User: The target is a bacterial DUF167 domain-containing protein.

Target sequence: MNISVLVKANAKRDEVKLENEVYHVFTKSPSKDGKANISVIYLLSQFLNIPQGSIKIKLGFKSRKKVVEISE

Starting nanobody, numbered sequentially along the chain: EVQLQASGGGFVQPGGSLRLSCAASGYLSRFGIMGWFRQAPGKEREFVSAIKRRDGSTTYYADSVKGRFTISRDNSKNTVYLQMNSLRAEDTATYYCAPAVKDGGRILPVTSNYWGQGTQVTVSS

Here is the predicted structure of the unmutated complex.
């Protein structure tokens, strides 16, 4: 399944909120060198209560707007 | 293929009981919360009940069903159940199961796009 994600890097705290079918992911991590992407996968895994291995960024690797796939 | 299968609906008189089942397979069985939602014709989908799969004890209910409905699970079968007692005409709807998340005081489906077929519950004289 695919979910829409909007990332805020360099946030004051790590947090996930679901608003209007978009997952707003706030991460303390900077957007540099894929650090925010690693944090996004971790935070989503905690919010959804699923393994990190089930979560992959499908689109928007360098964008704050992402499509994230949840699968096997 | 990955599936959500809701079953156990039917036609029942007011005051009657039904038991719904929801089987999840594949990666859908890995979500930590499974929820029941319902939609009557011309109305928006609404939350009914949810259960955390892994801790086994945490359940959630909409106020309109509290005390009448009981959610439970059998993790060995990757199945969630909804026991519906004291059914009323306003409980008439298509019932759907879906993986869910808790966002503050709300229980929401993970996505609106993966609802499955649902099961019809009709409560009428």
């Amino acid at each position: 399944m695919n979910i829409s994600v909007l990332v805020k890097a360099n946030a004051k705290r790590d947090e996930v909120k679901l608003e209007n079918e978009v997952y707003h992911v706030f991460t303390k991590s900077p957007s540099k060198d894929g650090k925010a992407n690693i944090s996004v996968i971790y935070l989503l895994s905690q919010f959804l209560n699923i393994p990190q291995g089930s979560i992959k960024i499908k689109l928007g690797f360098k964008s704050r707007k992402k499509v994230v796939e949840i699968s096997e | 293929e990955v599936q959500l299968q809701a079953s156990g609906g039917g036609f029942v008189q007011p005051g009657g009981s039904l038991r719904l089942s929801c089987a999840a397979s594949g990666y859908l069985s890995r979500f930590g919360i499974m929820g029941w939602f319902r939609q009557a014709p011309g109305k928006e989908r609404e939350f009914v009940s949810a259960i955390k799969r892994r801790d086994g004890s945490t359940t959630y209910y909409a106020d309109s069903v509290k005390g009448r409905f009981t959610i439970s699970r059998d993790n060995s079968k990757n199945t969630v159940y909804l026991q519906m007692n004291s059914l009323r005409a306003e409980d008439t709807a298509t019932y759907y199961c879906a993986p869910a998340v808790k966002d503050g005081g709300r229980i929401l489906p993970v996505t609106s796009n993966y609802w499955g077929q649902g099961t019809q519950v009709t409560v009428s004289s």

Advisor: The structures and binding effects described here, however plausible, are predictions and not measurements.

User: What does Phe31Asp + Lys102Gln do to the binder?

Advisor: In CDR1, Phe31 nestles against target Met1, Leu48, Ile50 and Ile70, while Lys102 in CDR3 only grazes target Phe47. The design shows a large predicted loss, so the starting nanobody remains the parent sequence. No reliable pose emerges. Putting a charge into a hydrophobic patch is a likely cause, though the two mutations are not separated.

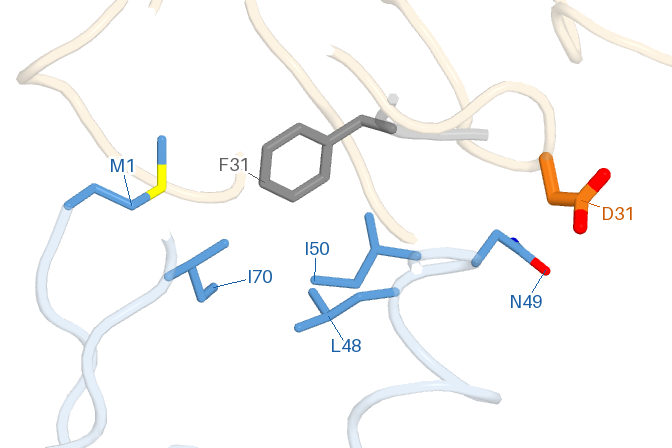
Phe31Asp overlaid on the parent pose near target Met1, Leu48, Ile50 and Ile70, with the old side chain gray, the new one orange and target residues blue. The close-ups each come from a single predicted structure, whose polar contacts are dashed; the text goes by what most predictions agree on, which may be fewer bonds.

User: What about Asp103Thr?

Advisor: Asp103 in CDR3 hydrogen-bonds to the target's Leu18 backbone and rests on its Phe47, but lies near its negatively charged Glu19. The modelled interaction gets stronger, and this design becomes the parent sequence. Thr103 keeps the hydrogen bond and packs against Leu18 instead of Phe47. Binder Gly32 gains a backbone hydrogen bond with target Leu48, while binder Arg106 loses its bond to Leu18. Relief of charge repulsion probably explains the gain.

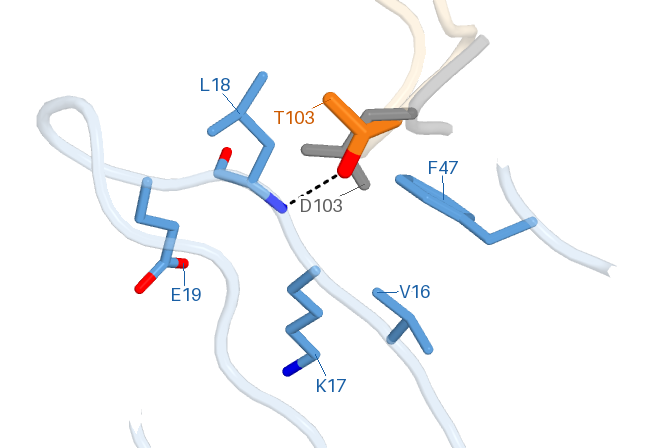
Asp103Thr beside target Leu18, Glu19 and Phe47.

User: And Val101Gly + Thr103Ser?

Advisor: Val101 in CDR3 leans on target Phe47, and Thr103 both bonds to and packs against target Leu18. By the model, this design is far less likely to bind, and it is dropped. Its placement is too uncertain to give new contacts. Glycine removes a hydrophobic side chain and may loosen the loop, but either mutation could contribute.

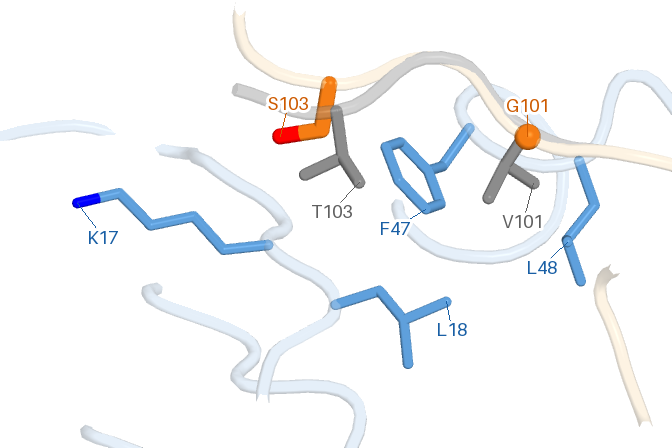
Val101Gly + Thr103Ser overlaid on the parent pose near target Leu18, Phe47 and Leu48.

User: How does Ser29Ala + Thr103Ser fare?

Advisor: Ser29 in CDR1 has no stable target contact, and Thr103 holds target Leu18 as before. There is a predicted gain, and both mutations enter the parent sequence. Ala29 makes no stable contact either, and Ser103 keeps the hydrogen bond without the packing, so the contacts do not explain the gain. Serine's acceptability here does suggest that Val101Gly is the main problem in the previous design.

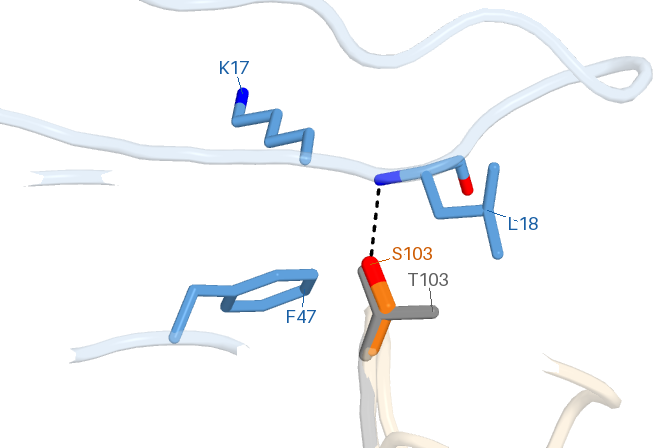
Thr103Ser beside target Lys17, Leu18 and Phe47.

User: What happens with Tyr27Phe + Val110Lys?

Advisor: Tyr27 in CDR1 lies against target Met1, Ile70, Ser71 and Glu72, hydrogen-bonding to the Met1 backbone and, through its own backbone, to Glu72. Val110 in CDR3 touches target Leu48, and its backbone bonds to target Tyr23. The modelled interaction gets much weaker, and the parent sequence stands. There is no dependable pose. Phenylalanine lacks the hydrogen-bonding hydroxyl and lysine brings charge to a nonpolar contact, so both are suspects.

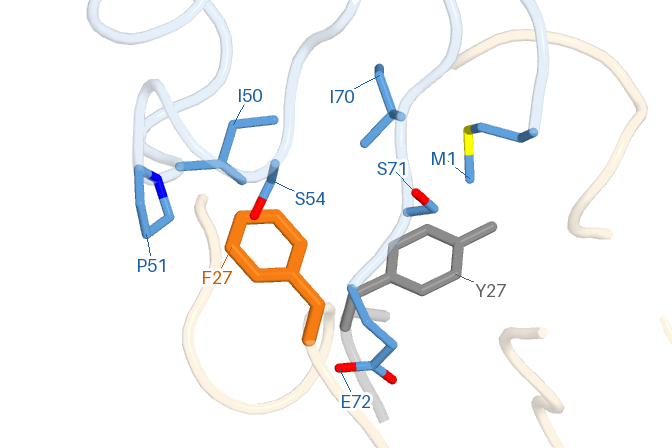
Tyr27Phe overlaid on the parent pose near target Met1, Ile70, Ser71 and Glu72.

User: What about Gly26Ala?

Advisor: Gly26 in CDR1 just brushes target Glu72. The mutation brings a predicted loss and is not kept. Ala26 has no stable contact. Binder Tyr27 loses its hydrogen bonds to target Met1 and Glu72, gaining one to the target's Ile70 backbone, and binder Arg30 loses its salt bridge to Glu72. Glycine may allow a backbone shape that positions both neighbors.

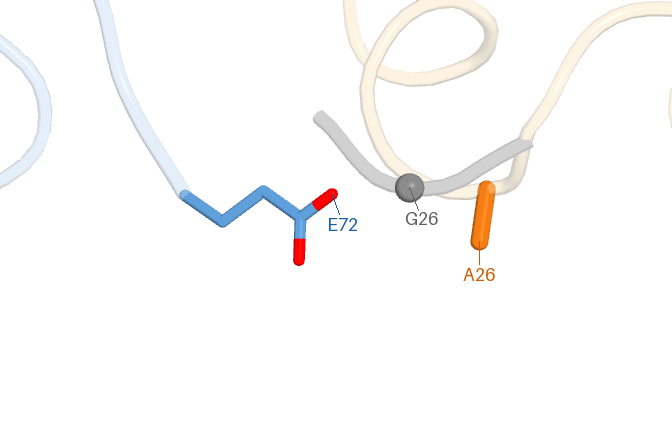
Gly26Ala beside target Glu72.

User: And Arg30Ser + Lys52Tyr?

Advisor: Arg30 in CDR1 forms that salt bridge with target Glu72, while Lys52 in CDR2 has no lasting contact. This design is less likely to bind, by the model, and is set aside. Ser30 only skims target Asn49, Ile50 and Pro51, and Tyr52 finds no partner. Binder Gly32 loses its bond to target Leu48, and binder Val101 loses a contact with target Leu18. The missing charge pair is a plausible cause.

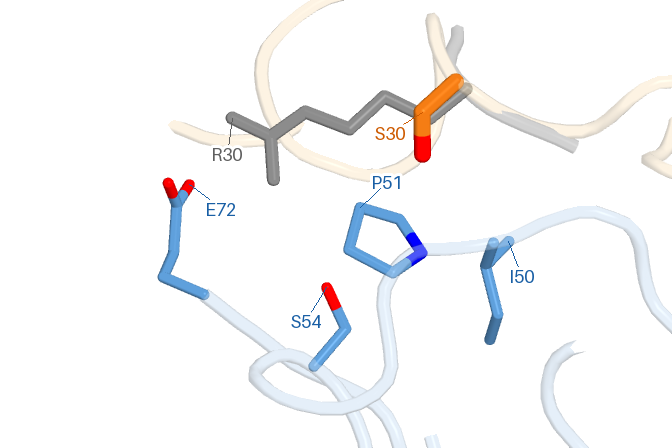
Arg30Ser near target Ile50, Pro51, Ser54 and Glu72.

User: What does Phe31Lys do?

Advisor: Phe31 covers the patch formed by target Met1, Leu48, Ile50 and Ile70. The predicted loss is large, so phenylalanine stays. Lys31 makes only a backbone hydrogen bond to target Asn49. Binder Tyr27 leaves target Met1 and Ile70 for Pro51, while binder Leu28 moves onto target Met1 and Ile50. This single mutation isolates position 31, and suggests that CDR1 needs a hydrophobic anchor there to stay seated.

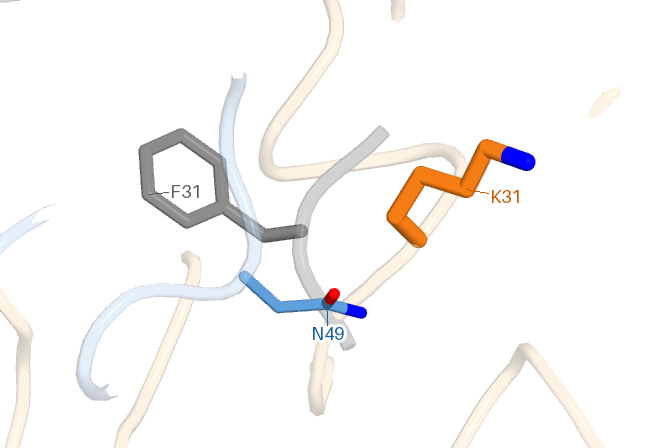
Phe31Lys near target Asn49, with the parent binder overlaid on the new pose.

User: How about Phe31Asp + Lys102Arg?

Advisor: Phe31 occupies the same patch, and Lys102 lightly touches target Phe47. The model makes binding far less likely, leaving the parent sequence unchanged. No trustworthy pose results. Since arginine preserves the charge at 102 and Phe31Lys is damaging alone, losing the aromatic ring is the likelier cause.

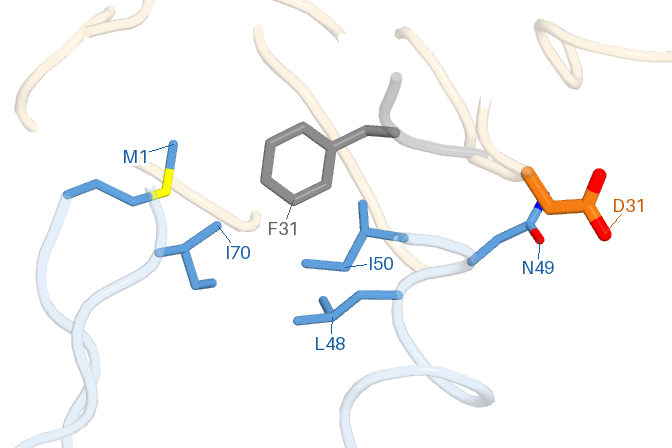
Phe31Asp overlaid on the parent pose near target Met1, Leu48, Ile50 and Ile70.

User: And Arg30Ser + Ser103Thr?

Advisor: Arg30 pairs with target Glu72, and Ser103 bonds to the target's Leu18 backbone. The modelled interaction becomes much weaker, and neither mutation is kept. Ser30 merely grazes target Asn49 and Ile50, as Thr103 does target Lys17, Leu18 and Phe47. Binder Gly32 and Val101 again lose their respective contacts with target Leu48 and Leu18. Threonine makes the hydrogen bond in an earlier parent sequence, so its failure here may reflect a shift caused by losing Arg30.

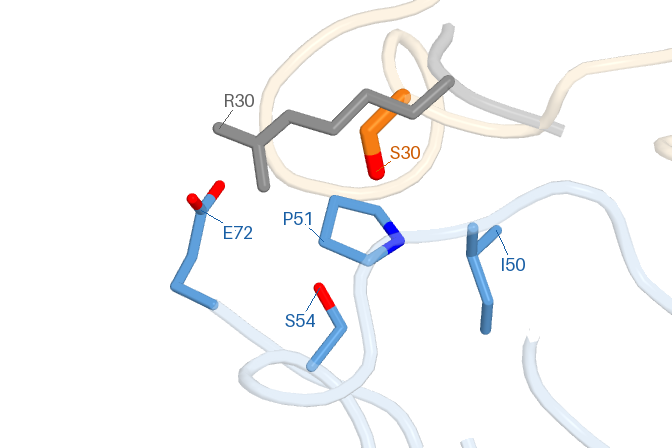
Arg30Ser beside target Ile50, Pro51, Ser54 and Glu72.

User: What about Ser57Gly + Ser103Leu?

Advisor: Ser57 in CDR2 makes no regular contact, whereas Ser103 bonds to the backbone of target Leu18. A large predicted loss follows, and the parent sequence is retained. The binder cannot be placed reliably. Leucine has no hydroxyl for that bond and may be too bulky, although an effect of glycine on CDR2 cannot be excluded.

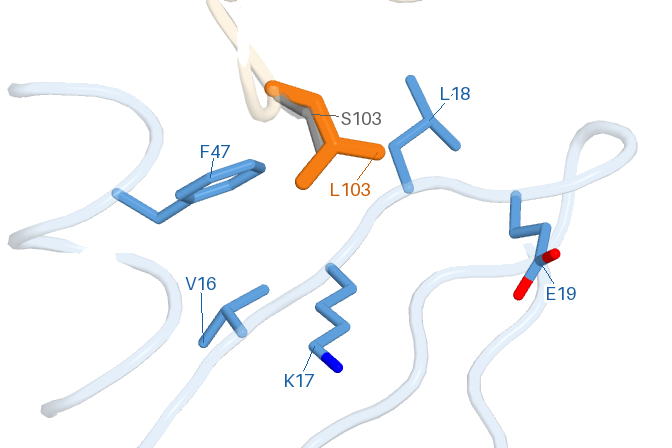
Ser103Leu overlaid on the parent pose near target Leu18, Glu19 and Phe47.

User: How does Gly56Ile + Thr111Asn fare?

Advisor: Gly56 in CDR2 has no stable contact, and Thr111 in CDR3 rests on target Met1. By the model, this design is more likely to bind, and it becomes the parent sequence. Asn111 keeps the Met1 contact and adds a hydrogen bond to the target's Asn2 backbone. Ile56 finds no steady partner, and binder Val101 loses its contact with target Leu18. The amide's new bond may explain the gain, but neither mutation is tested alone.

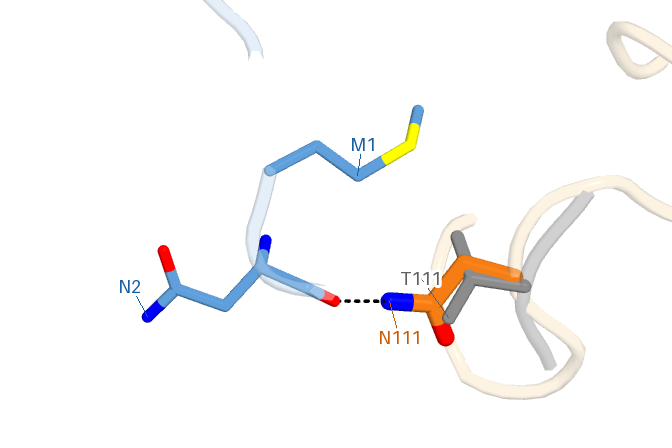
Thr111Asn beside target Met1 and Asn2.

User: What does Thr58Ile do?

Advisor: Thr58 in CDR2 has no lasting contact with the target. Predicted binding is about the same, and the parent sequence stays. Ile58 makes no such contact either, so the position probably lies outside the interface.

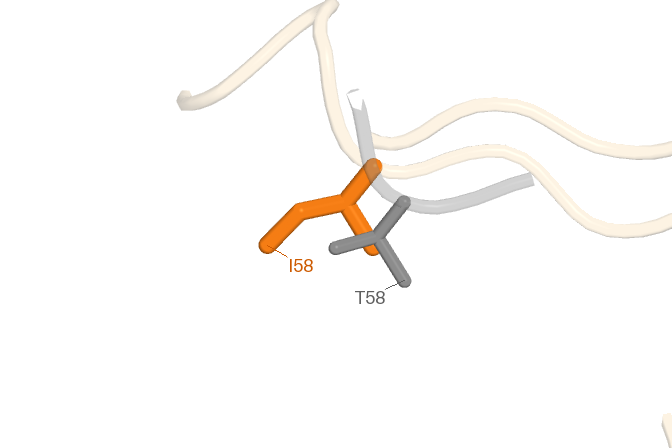
Thr58Ile, with no target residue close enough to draw.

User: And Arg54Thr?

Advisor: Arg54 in CDR2 only brushes target Asn49. The modelled interaction is essentially unchanged, and the mutation is not carried forward. Thr54 brushes the same residue, suggesting that arginine's length and charge add little here.

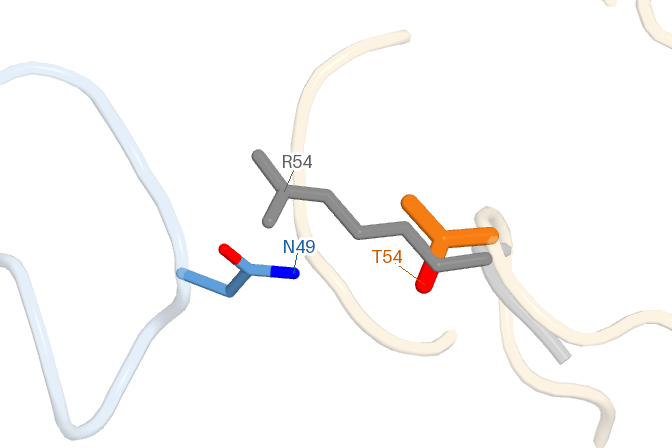
Arg54Thr beside target Asn49.

User: What happens with Gly32Arg + Pro109Leu?

Advisor: Gly32 in CDR1 shares a backbone-to-backbone hydrogen bond with target Leu48, and Pro109 in CDR3 grazes target Leu18. The design is dropped after a large predicted loss. Arg32 lies against target Asn49 without the Leu48 bond, and Leu109 lightly touches target Leu18 and Tyr23. Arginine's bulk may keep the backbones apart, and removing proline may make CDR3 less rigid.

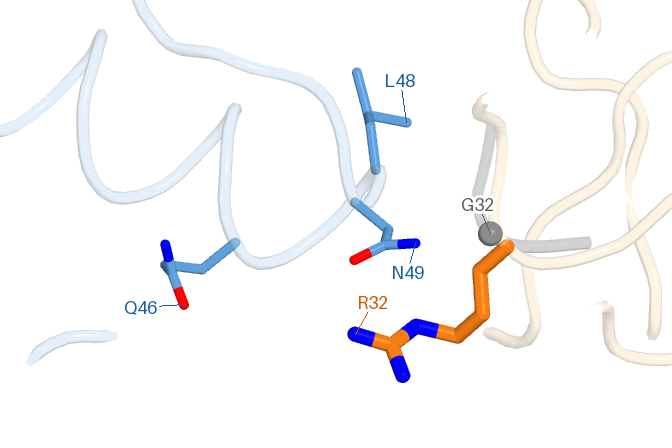
Gly32Arg near target Gln46, Leu48 and Asn49.

User: How about Leu28Ala + Arg30Ser?

Advisor: Leu28 in CDR1 skims target Met1, and Arg30 pairs with target Glu72. Binding is far less likely, by the model, so the parent sequence holds. Ala28 has no stable contact, and Ser30 only grazes target Asn49, Ile50 and Pro51. Arg30Ser now accompanies a predicted loss with three different partners, which implicates the salt bridge without isolating it.

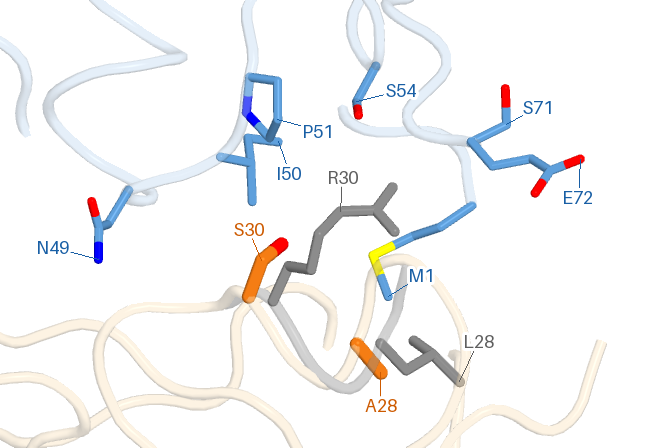
Leu28Ala + Arg30Ser near target Met1, Asn49, Ile50, Pro51 and Glu72.

User: And Gly26Tyr + Tyr27Arg?

Advisor: Gly26 brushes target Glu72, while Tyr27 spans target Met1, Ile70, Ser71 and Glu72. The modelled interaction gets much weaker, and the design is not kept. Tyr26 makes no stable contact. Arg27 engages only Glu72, through packing, a salt bridge and a hydrogen bond to its backbone, while binder Arg30 loses its own salt bridge. The new charge pair seems merely to replace the old one at the cost of tyrosine's wider contacts, and losing Gly26 may add to the harm.

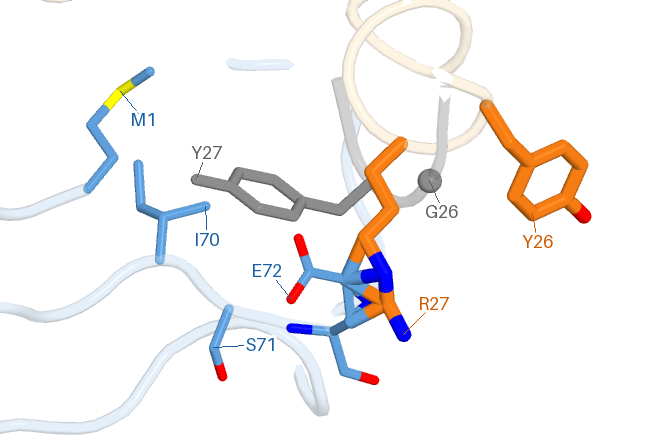
Gly26Tyr + Tyr27Arg near target Met1, Ile70, Ser71 and Glu72.

User: Which design is best overall, and what does this target want from a binder?

Advisor: The best carries Ser29Ala + Gly56Ile + Asp103Ser + Thr111Asn. It shows a large predicted gain over the start, with a confidently modelled interface.

Its sequence is: EVQLQASGGGFVQPGGSLRLSCAASGYLARFGIMGWFRQAPGKEREFVSAIKRRDISTTYYADSVKGRFTISRDNSKNTVYLQMNSLRAEDTATYYCAPAVKSGGRILPVNSNYWGQGTQVTVSS

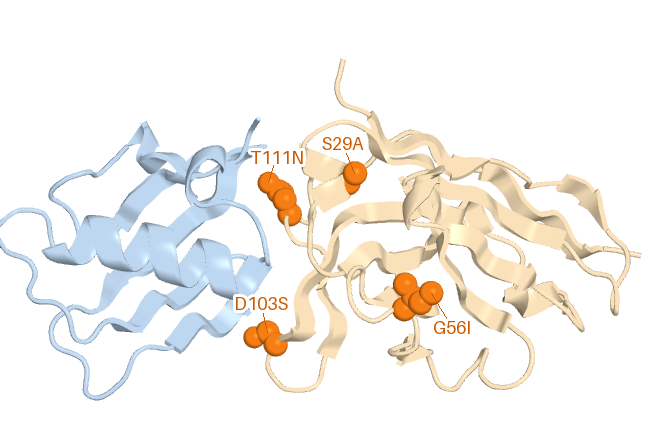
The whole final complex, with the target pale blue, the binder pale orange and side chains that differ from the start as orange spheres.

The predictions favor a binder that covers the target's hydrophobic surface and hydrogen-bonds to the backbone around it. In CDR1, that means aromatic Phe31 on target Met1, Leu48, Ile50 and Ile70, Tyr27 bridging the target's two chain ends, and positively charged Arg30 opposite target Glu72. Glycine is favored at binder position 26, and probably at 32.

In CDR3, they favor nonpolar Val101 against target Phe47 and Leu48, and Val110 against target Met1 and Leu48. A small, uncharged hydroxyl side chain at 103 suits the target's Leu18 backbone, and the amide of Asn111 reaches its Asn2 backbone. Binder Leu108, Ser112 and Tyr114 contact target Leu18, Glu21 and Met1 respectively, but are untested.

The predictions argue against charge at binder position 31 and an acidic residue near target Glu19. With less certainty, because the mutations come in pairs, they also disfavor replacing binder Tyr27 or Arg30, glycine at 101, lysine at 110, and bulk at 32 or 103. CDR2 hardly meets the target, and the single mutations at 54 and 58 leave predicted binding about the same.